Interviewer: The site on this target, antibiotic biosynthesis monooxygenase, sets a largely nonpolar loop and strand among arginines and acidic residues. How does a binder cover the greasy part while accommodating the charges around it?

The target sequence is: MVLEVALIDVTPGHEDDFAAAYAQARPILAGSEGCRSVRMTRGVESPTRFVLLVEWDSVEAHDVNFRQTERFGRWRGLIGPHFAGPPLVEHFVDVPA

The starting minibinder, 89 residues long, is: SPSSRERREARRREARVEIAKARRILREMDPEDPRFRRAILRRMKRIYRALGLGGSIGELEEFMAQNSSAEVRRNLLRHLDYLERLVLS

Computed backbone of the complex, before any changes:
Amino acid sequence: MVLEVALIDVTPGHEDDFAAAYAQARPILAGSEGCRSVRMTRGVESPTRFVLLVEWDSVEAHDVNFRQTERFGRWRGLIGPHFAGPPLVEHFVDVPA
Amino acid sequence: SPSSRERREARRREARVEIAKARRILREMDPEDPRFRRAILRRMKRIYRALGLGGSIGELEEFMAQNSSAEVRRNLLRHLDYLERLVLS
Repeated sequence: MVLEVALIDVTPGHEDDFAAAYAQARPILAGSEGCRSVRMTRGVESPTRFVLLVEWDSVEAHDVNFRQTERFGRWRGLIGPHFAGPPLVEHFVDVPA
Repeated sequence: SPSSRERREARRREARVEIAKARRILREMDPEDPRFRRAILRRMKRIYRALGLGGSIGELEEFMAQNSSAEVRRNLLRHLDYLERLVLS
């Protein structure tokens, strides 16, 4: 399991439209094989900044079952118009405690 | 190890240099110049690779495809401010 962390800057004034677009787009992402959970968060200090958190079975599942499929095009078509810059995407694993 | 630390520091210095070059292109080159998009994309890819963000190059390319050259200029100048803060510490 890996956690995708996507830092998304949204065009100022588009925050509510972005959230509405995400609500429409979320099932497209969440329906991907190997997607375990999807959570979108909005910045408190910077309300135009969002962080998408997605648990995947693996980085390969994210790439093969979402990014390389028509699901990604549908997803990006809905939320992409609100981006103020390219999302920064990285993957993380748990640090055992 | 000292060699890992030295490589990280070298990559951070490279990123700072490439950020400065990218800013010059964005500020000084006419966005309507047919070479503008290629010039800035080349610099942004170097920055991304130096920062370990090579996996996000596809997001960068898609963002540029969805936006006019004027929007790319404005938004990437702001985006470079974020990237520079990542290398400050």

Designer: It begins with its third and fourth helices against the target's stretch from Phe83 to Glu90, with the third also reaching target Arg67 and Arg76. All structures and substitution effects here are inferred from computed models rather than measured.

Interviewer: True or false: with Glu62→Asp, in the third helix, the binder is predicted to bind less well than the starting design.

Designer: False; it is predicted to bind about as well, so the starting sequence remains the working design. Glu62 rests against target Arg76, whereas the shorter Asp forms a salt bridge with target Arg67. The exchange appears to be roughly even.

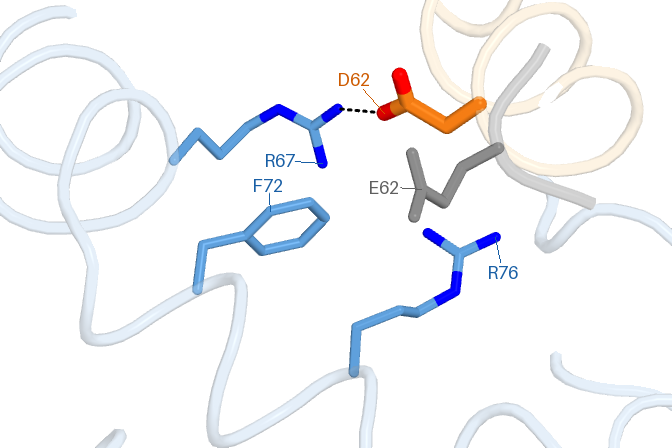
Glu62→Asp beside target Arg67, Phe72 and Arg76, with the old side chain gray, the new one orange and target residues blue. Here and below, any dashes link polar atoms that lie close in one sampled model; a bond that most other predictions lack is treated as absent in the text.

Interviewer: What is the expected affinity change for Glu59→Lys, on the same helix?

Designer: A large decrease. Glu59 forms salt bridges with target Arg67 and Arg76 and lies against target Pro87 and Val89. With Lys, the binder cannot be placed reliably. A positive charge between those arginines is probably repelled, and Glu59 stays.

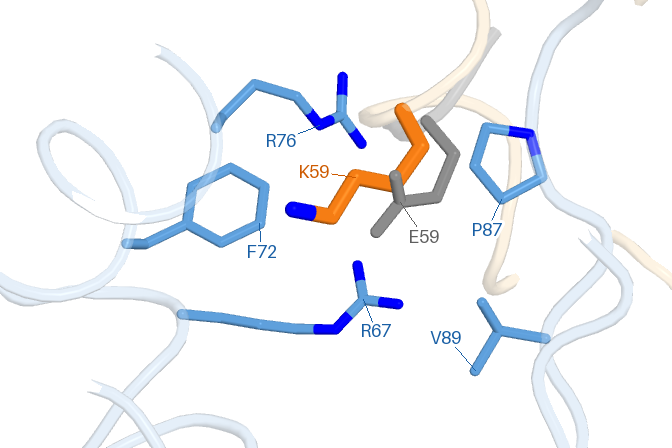
Glu59→Lys laid onto the earlier design's pose, near target Arg67, Arg76, Pro87 and Val89.

Interviewer: Assess whether Gln66→Glu/Tyr82→Leu, spanning the third and fourth helices, is likely to gain or lose affinity.

Designer: It is predicted to gain, and becomes the working design. Gln66 only grazes target Arg76, while Glu makes a salt bridge with it. Tyr82 hydrogen-bonds to target Arg49, whereas Leu just brushes that residue and its neighbors. Meanwhile, binder Arg85 comes near the like-charged target Arg49, and binder Glu62 and Phe63 lose contact with target Arg76 and Phe83, respectively. Neither substitution can take the credit alone.

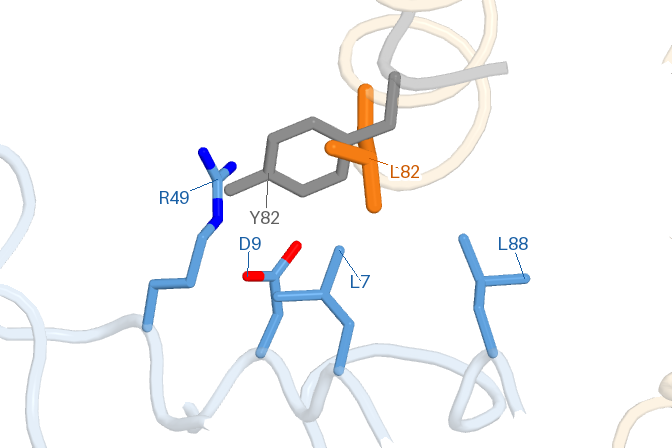
Tyr82→Leu beside target Leu7, Asp9, Arg49 and Leu88.

Interviewer: True or false: Ser1→Gly weakens predicted binding.

Designer: False; modelled binding is about the same. This is the loop at the binder's amino terminus, where neither residue keeps a steady hold on the target. The working design retains Ser.

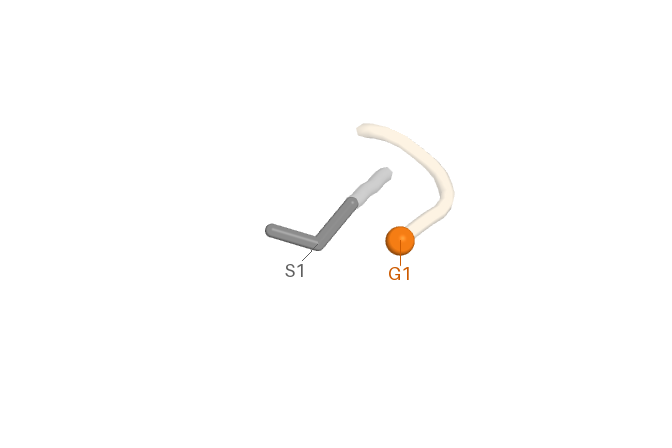
Ser1→Gly, with no target residue close enough to be drawn.

Interviewer: What change in affinity is expected from Phe63→Glu, in the third helix?

Designer: A large predicted drop, so Phe stays. Its ring covers target Gly85 and Pro86, and the Glu variant has no dependable bound arrangement. Glu presumably removes that nonpolar cover and puts a charge where little can compensate for its loss of water.

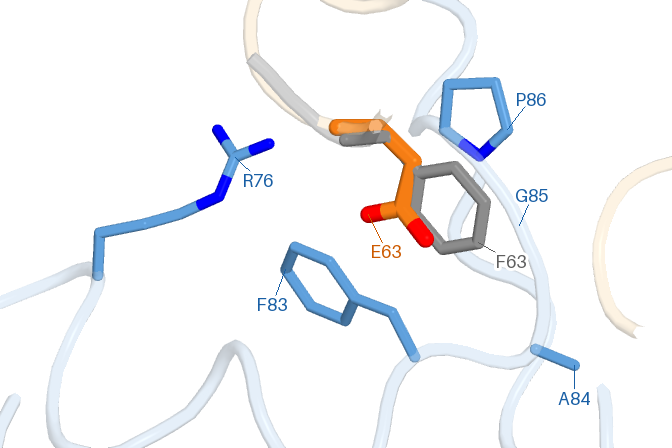
Phe63→Glu beside target Arg76, Phe83, Ala84, Gly85 and Pro86.

Interviewer: Is Tyr48→Trp/Leu53→Lys, in the second and third helices, likely to gain or lose affinity?

Designer: It is predicted to lose a great deal, and is set aside. Tyr48 and Leu53 both lean on target Leu88, and Leu53 also meets target Glu90. The variant's placement is too uncertain to show new contacts. The bulkier ring, the charge near a leucine, or both could be responsible.

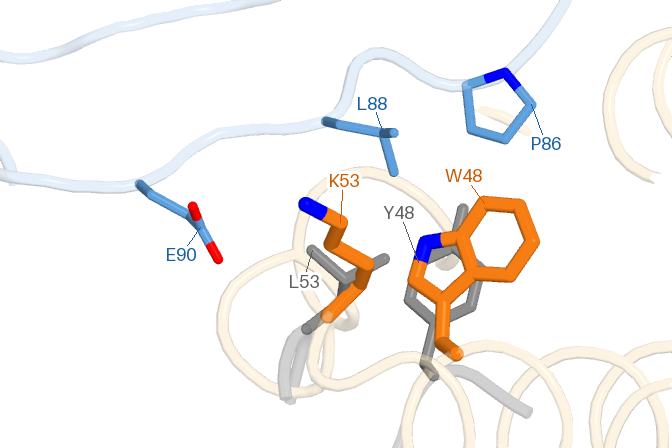
Tyr48→Trp/Leu53→Lys near target Pro86, Leu88 and Glu90.

Interviewer: True or false: with Glu66→Gln/Arg78→Val, predicted binding falls below that of the working design.

Designer: False; it holds about level in the model, and the pair is not adopted. Gln66 replaces the salt bridge to target Arg76 with hydrogen bonds, including to its backbone, which may compensate. In the fourth helix, Arg78 skims target Ala84, while Val makes no lasting contact. Binder Glu62 and Phe63 also regain target Arg76 and Phe83, respectively.

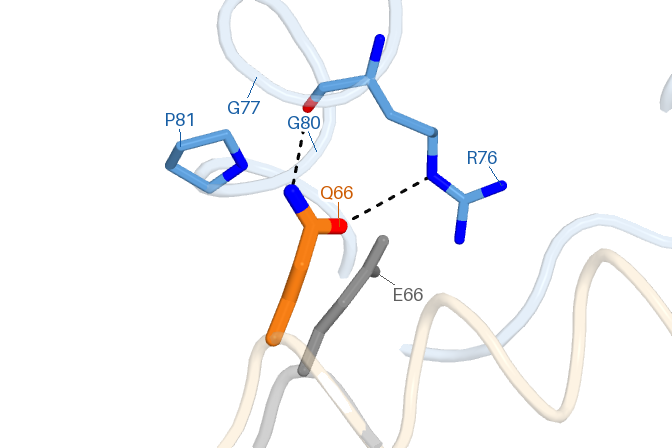
Glu66→Gln beside target Arg76, Gly77, Gly80 and Pro81.

Interviewer: What is the expected affinity change for Leu83→Met, in the binder's fourth helix?

Designer: A decrease, so Leu stays. It sits against target Leu88, which Met hardly reaches. Branched leucine may fit that surface better than flexible methionine. Binder Glu62 gains a salt bridge to target Arg67 and binder Leu82 meets target Asp9, apparently without making up the difference.

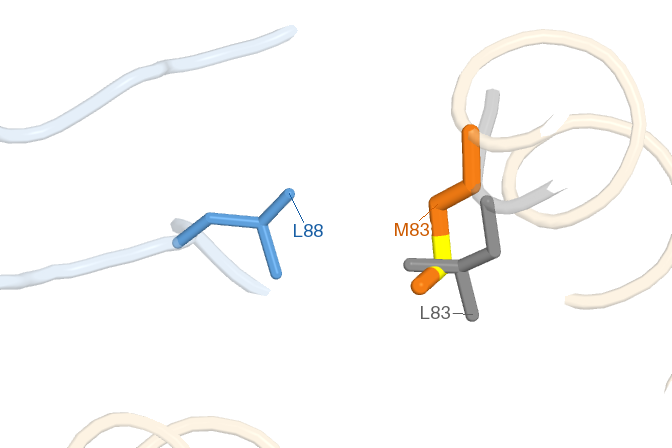
Leu83→Met beside target Leu88.

Interviewer: Assess His79→Trp, one turn back along that helix: a likely gain or loss?

Designer: A predicted loss of affinity, and His is kept. His79 nestles against target Pro86 and Leu88. Trp retains both and adds target Asp9 and Gly85, while binder Leu82 and Leu86 pick up target Asp9 and Arg49, respectively. The contacts do not explain the loss.

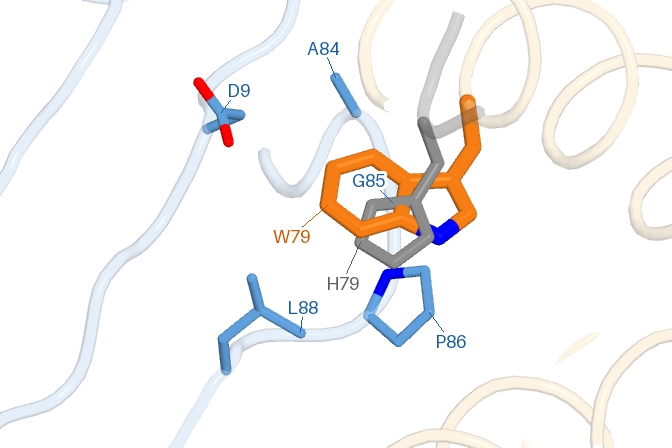
His79→Trp among target Asp9, Gly85, Pro86 and Leu88.

Interviewer: True or false: Glu62→Asp, now made alongside binder Glu66 and Leu82, lowers predicted affinity.

Designer: False; it is predicted to bind better, and joins the working design. Here Glu62 lies against target Phe72, while Asp forms a salt bridge with target Arg67, and binder Phe63 recovers target Phe83. Since the same substitution is neutral in the starting design, its value seems to depend on its surroundings, perhaps on binder Glu66 already attending to target Arg76.

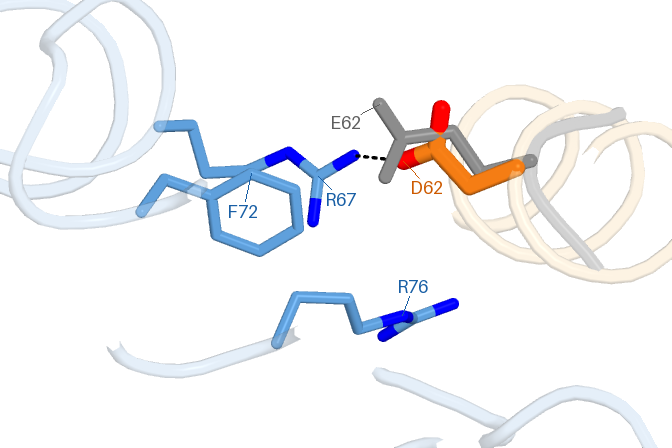
Glu62→Asp beside target Arg67, Phe72 and Arg76.

Interviewer: What should we expect for affinity with Ser56→Gln/His79→Tyr?

Designer: A large predicted decrease, so neither is carried forward. Ser56, in the third helix, hydrogen-bonds to the backbone of target Val89. Gln preserves that bond and presses against target Leu88 and Val89. Tyr79 keeps target Pro86 but loses Leu88, and binder Tyr48 and Leu76 come away from target Leu88 and Pro86, respectively. The larger residues may unseat the helices, though their effects cannot be separated.

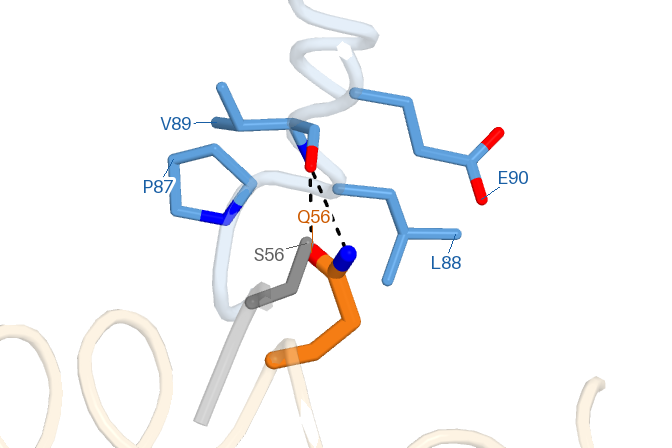
Ser56→Gln beside target Pro87, Leu88, Val89 and Glu90.

Interviewer: Is Phe63→Trp likely to gain or lose affinity?

Designer: Likely neither; predicted affinity holds, and Phe remains. Trp covers target Phe83, Gly85 and Pro86 as Phe does, missing only Ala84. Either aromatic ring seems broad enough for this loop.

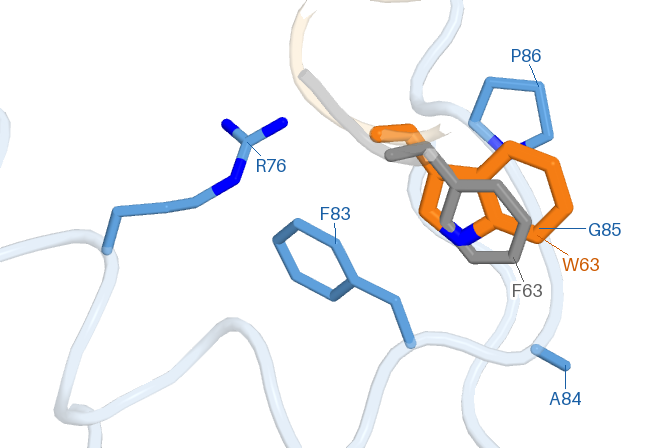
Phe63→Trp beside target Phe83, Ala84, Gly85 and Pro86.

Interviewer: True or false: with Asn75→Ala, in the fourth helix, the binder is expected to hold the target less well.

Designer: False; predicted binding improves, and Ala75 enters the working design. Asn lies against target Ala84, while Ala only brushes target Ala84 and Gly85. Binder Arg78 now hydrogen-bonds to the backbone of that target alanine. The smaller side chain may make room for this bond, or avoid partly burying a polar amide.

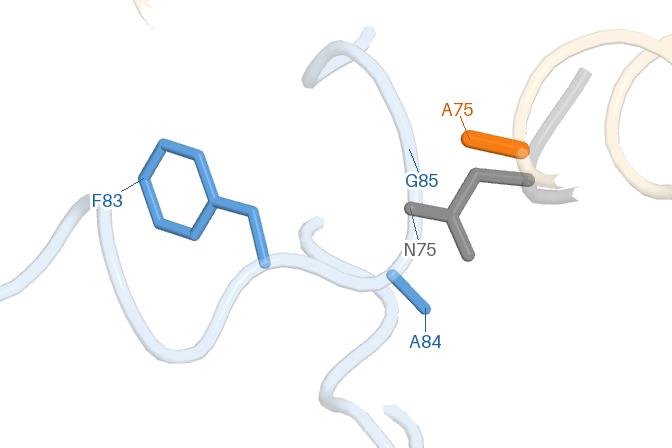
Asn75→Ala beside target Phe83, Ala84 and Gly85.

Interviewer: What is the expected affinity change for Val87→Tyr, near the end of that helix?

Designer: An increase, and the working design takes it up. Val has no consistent partner, but Tyr is long enough to hydrogen-bond to target Glu90. That reach plausibly explains the gain, even though binder Ser56 and Leu60 slip away from target Leu88 and Pro86, respectively.

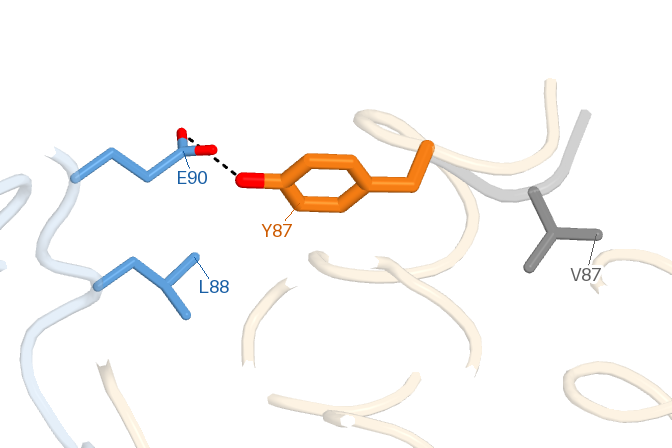
Val87→Tyr near target Leu88 and Glu90, with the old binder laid onto the new pose.

Interviewer: Assess whether Phe63→Val is likely to gain or lose affinity.

Designer: It is predicted to lose heavily, and is dropped. Phe spans the target loop from Phe83 to Pro86, while Val reaches only Pro86. Binder Asp62 also leaves target Phe72, and binder Tyr87 loses its bond to target Glu90. Being nonpolar appears insufficient here without the breadth of a ring.

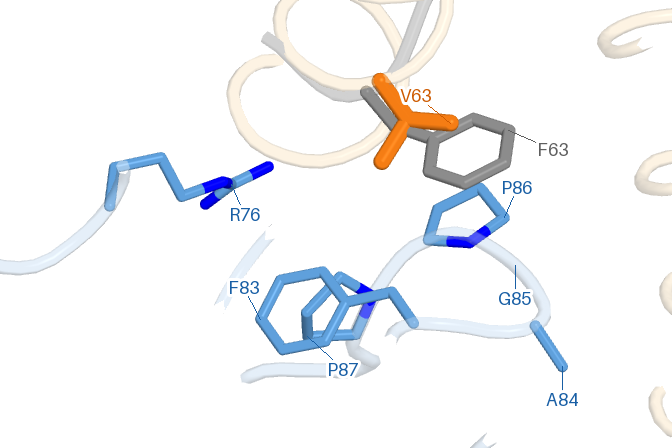
Phe63→Val beside target Arg76 and the loop from Phe83 to Pro87.

Interviewer: True or false: Glu59→Tyr reduces predicted affinity.

Designer: False; it is modelled to bind about as well, and Glu stays. Tyr gives up the salt bridges to target Arg67 and Arg76 but lies against target Arg67, Phe72 and Val89. Aromatic packing may stand in for charge pairing. That suggests Lys suffers from its positive charge more than from the missing acid.

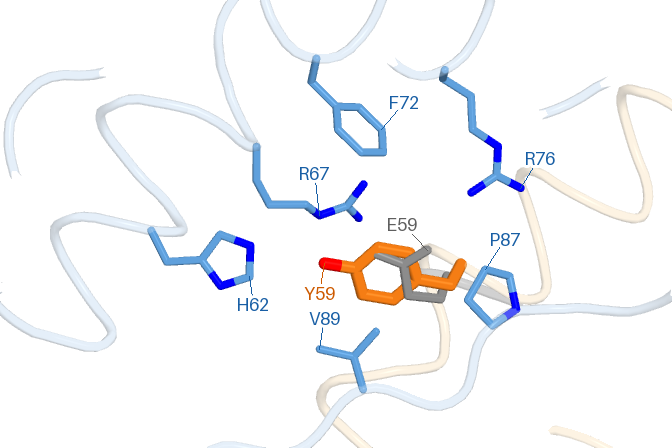
Glu59→Tyr among target Arg67, Phe72, Arg76 and Val89.

Interviewer: What affinity change is expected from Glu66→Gln by itself?

Designer: None to speak of, so Glu remains. Gln still rests against target Arg76, with a hydrogen bond replacing the salt bridge, and binder Leu60 regains target Pro86. The charge seems dispensable here. That hints that Tyr82→Leu matters in the earlier pair, although the surrounding sequence now differs.

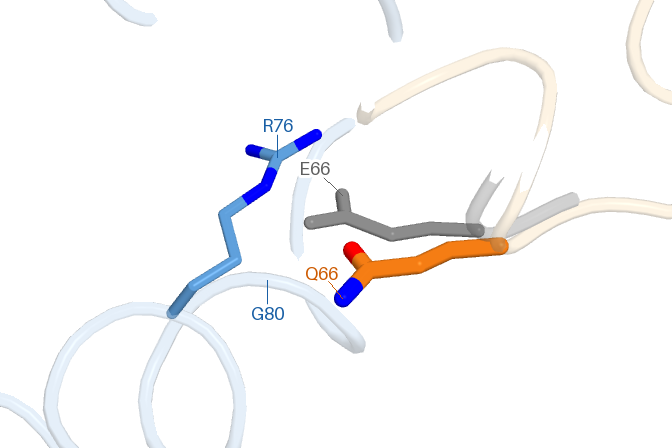
Glu66→Gln beside target Arg76 and Gly80.

Interviewer: Is Ser56→Phe/Asp62→Trp likely to gain or lose affinity?

Designer: It is predicted to lose, and is not kept. Phe56 meets target Arg67 and Val89 but lacks serine's hydrogen bond to the backbone. Trp62 trades the salt bridge with target Arg67 for contact with target Arg76 and Gly80. The backbone of binder Gly55 gains a bond to target Arg67, but binder Glu59 loses its bridge to target Arg76, and binder Leu53 leaves target Glu90. The lost polar pairings may outweigh the added packing, with either substitution possibly to blame.

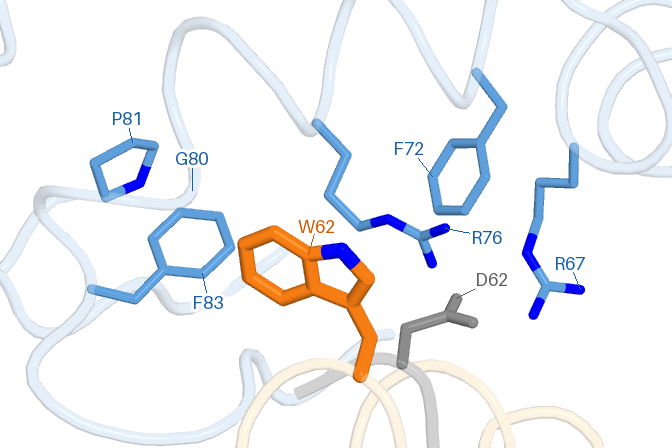
Asp62→Trp among target Arg67, Phe72, Arg76 and Gly80.

Interviewer: Which design ranks highest overall?

Designer: The one carrying Glu62→Asp/Gln66→Glu/Asn75→Ala/Tyr82→Leu/Val87→Tyr. It is predicted to bind far better than the start, and its interface is modelled with confidence.

Its sequence is: SPSSRERREARRREARVEIAKARRILREMDPEDPRFRRAILRRMKRIYRALGLGGSIGELEDFMAENSSAEVRRALLRHLDLLERLYLS

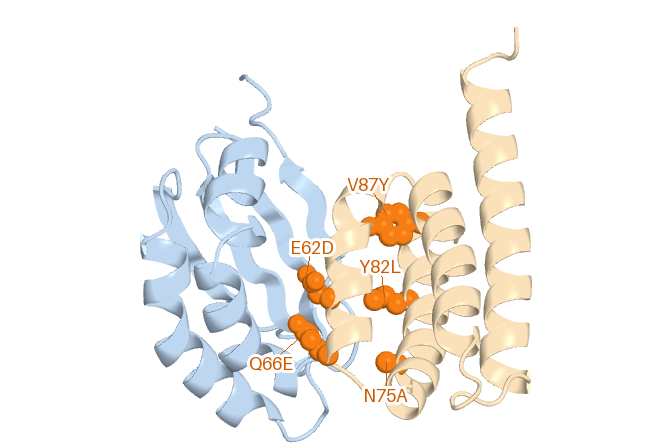
The whole final complex, with the target pale blue, the binder pale orange and side chains that differ from the start as orange spheres.

Interviewer: So what does this target want from a binder?

Designer: The predictions favor an aromatic ring at binder position 63, Phe or Trp, across the target loop around Gly85 and Pro86. Beside it, they favor binder His79 over Trp against target Pro86 and Leu88, and binder Leu83 over Met against that same leucine.

Facing target Arg67 and Arg76, they accept Glu or Tyr at binder position 59 and Glu or Gln at 66, with Asp at 62 helping in some surroundings. They also favor a small Ala at binder position 75, and Tyr at 87 to reach target Glu90. Binder Tyr48, Leu53 and the backbone-bonding Ser56 are sensible to retain, as is Leu82, though the evidence for each comes only from paired substitutions.

They argue against a positive charge at binder position 59, a small or charged side chain at 63, and assuming that a bigger residue helps simply because it touches more of the target.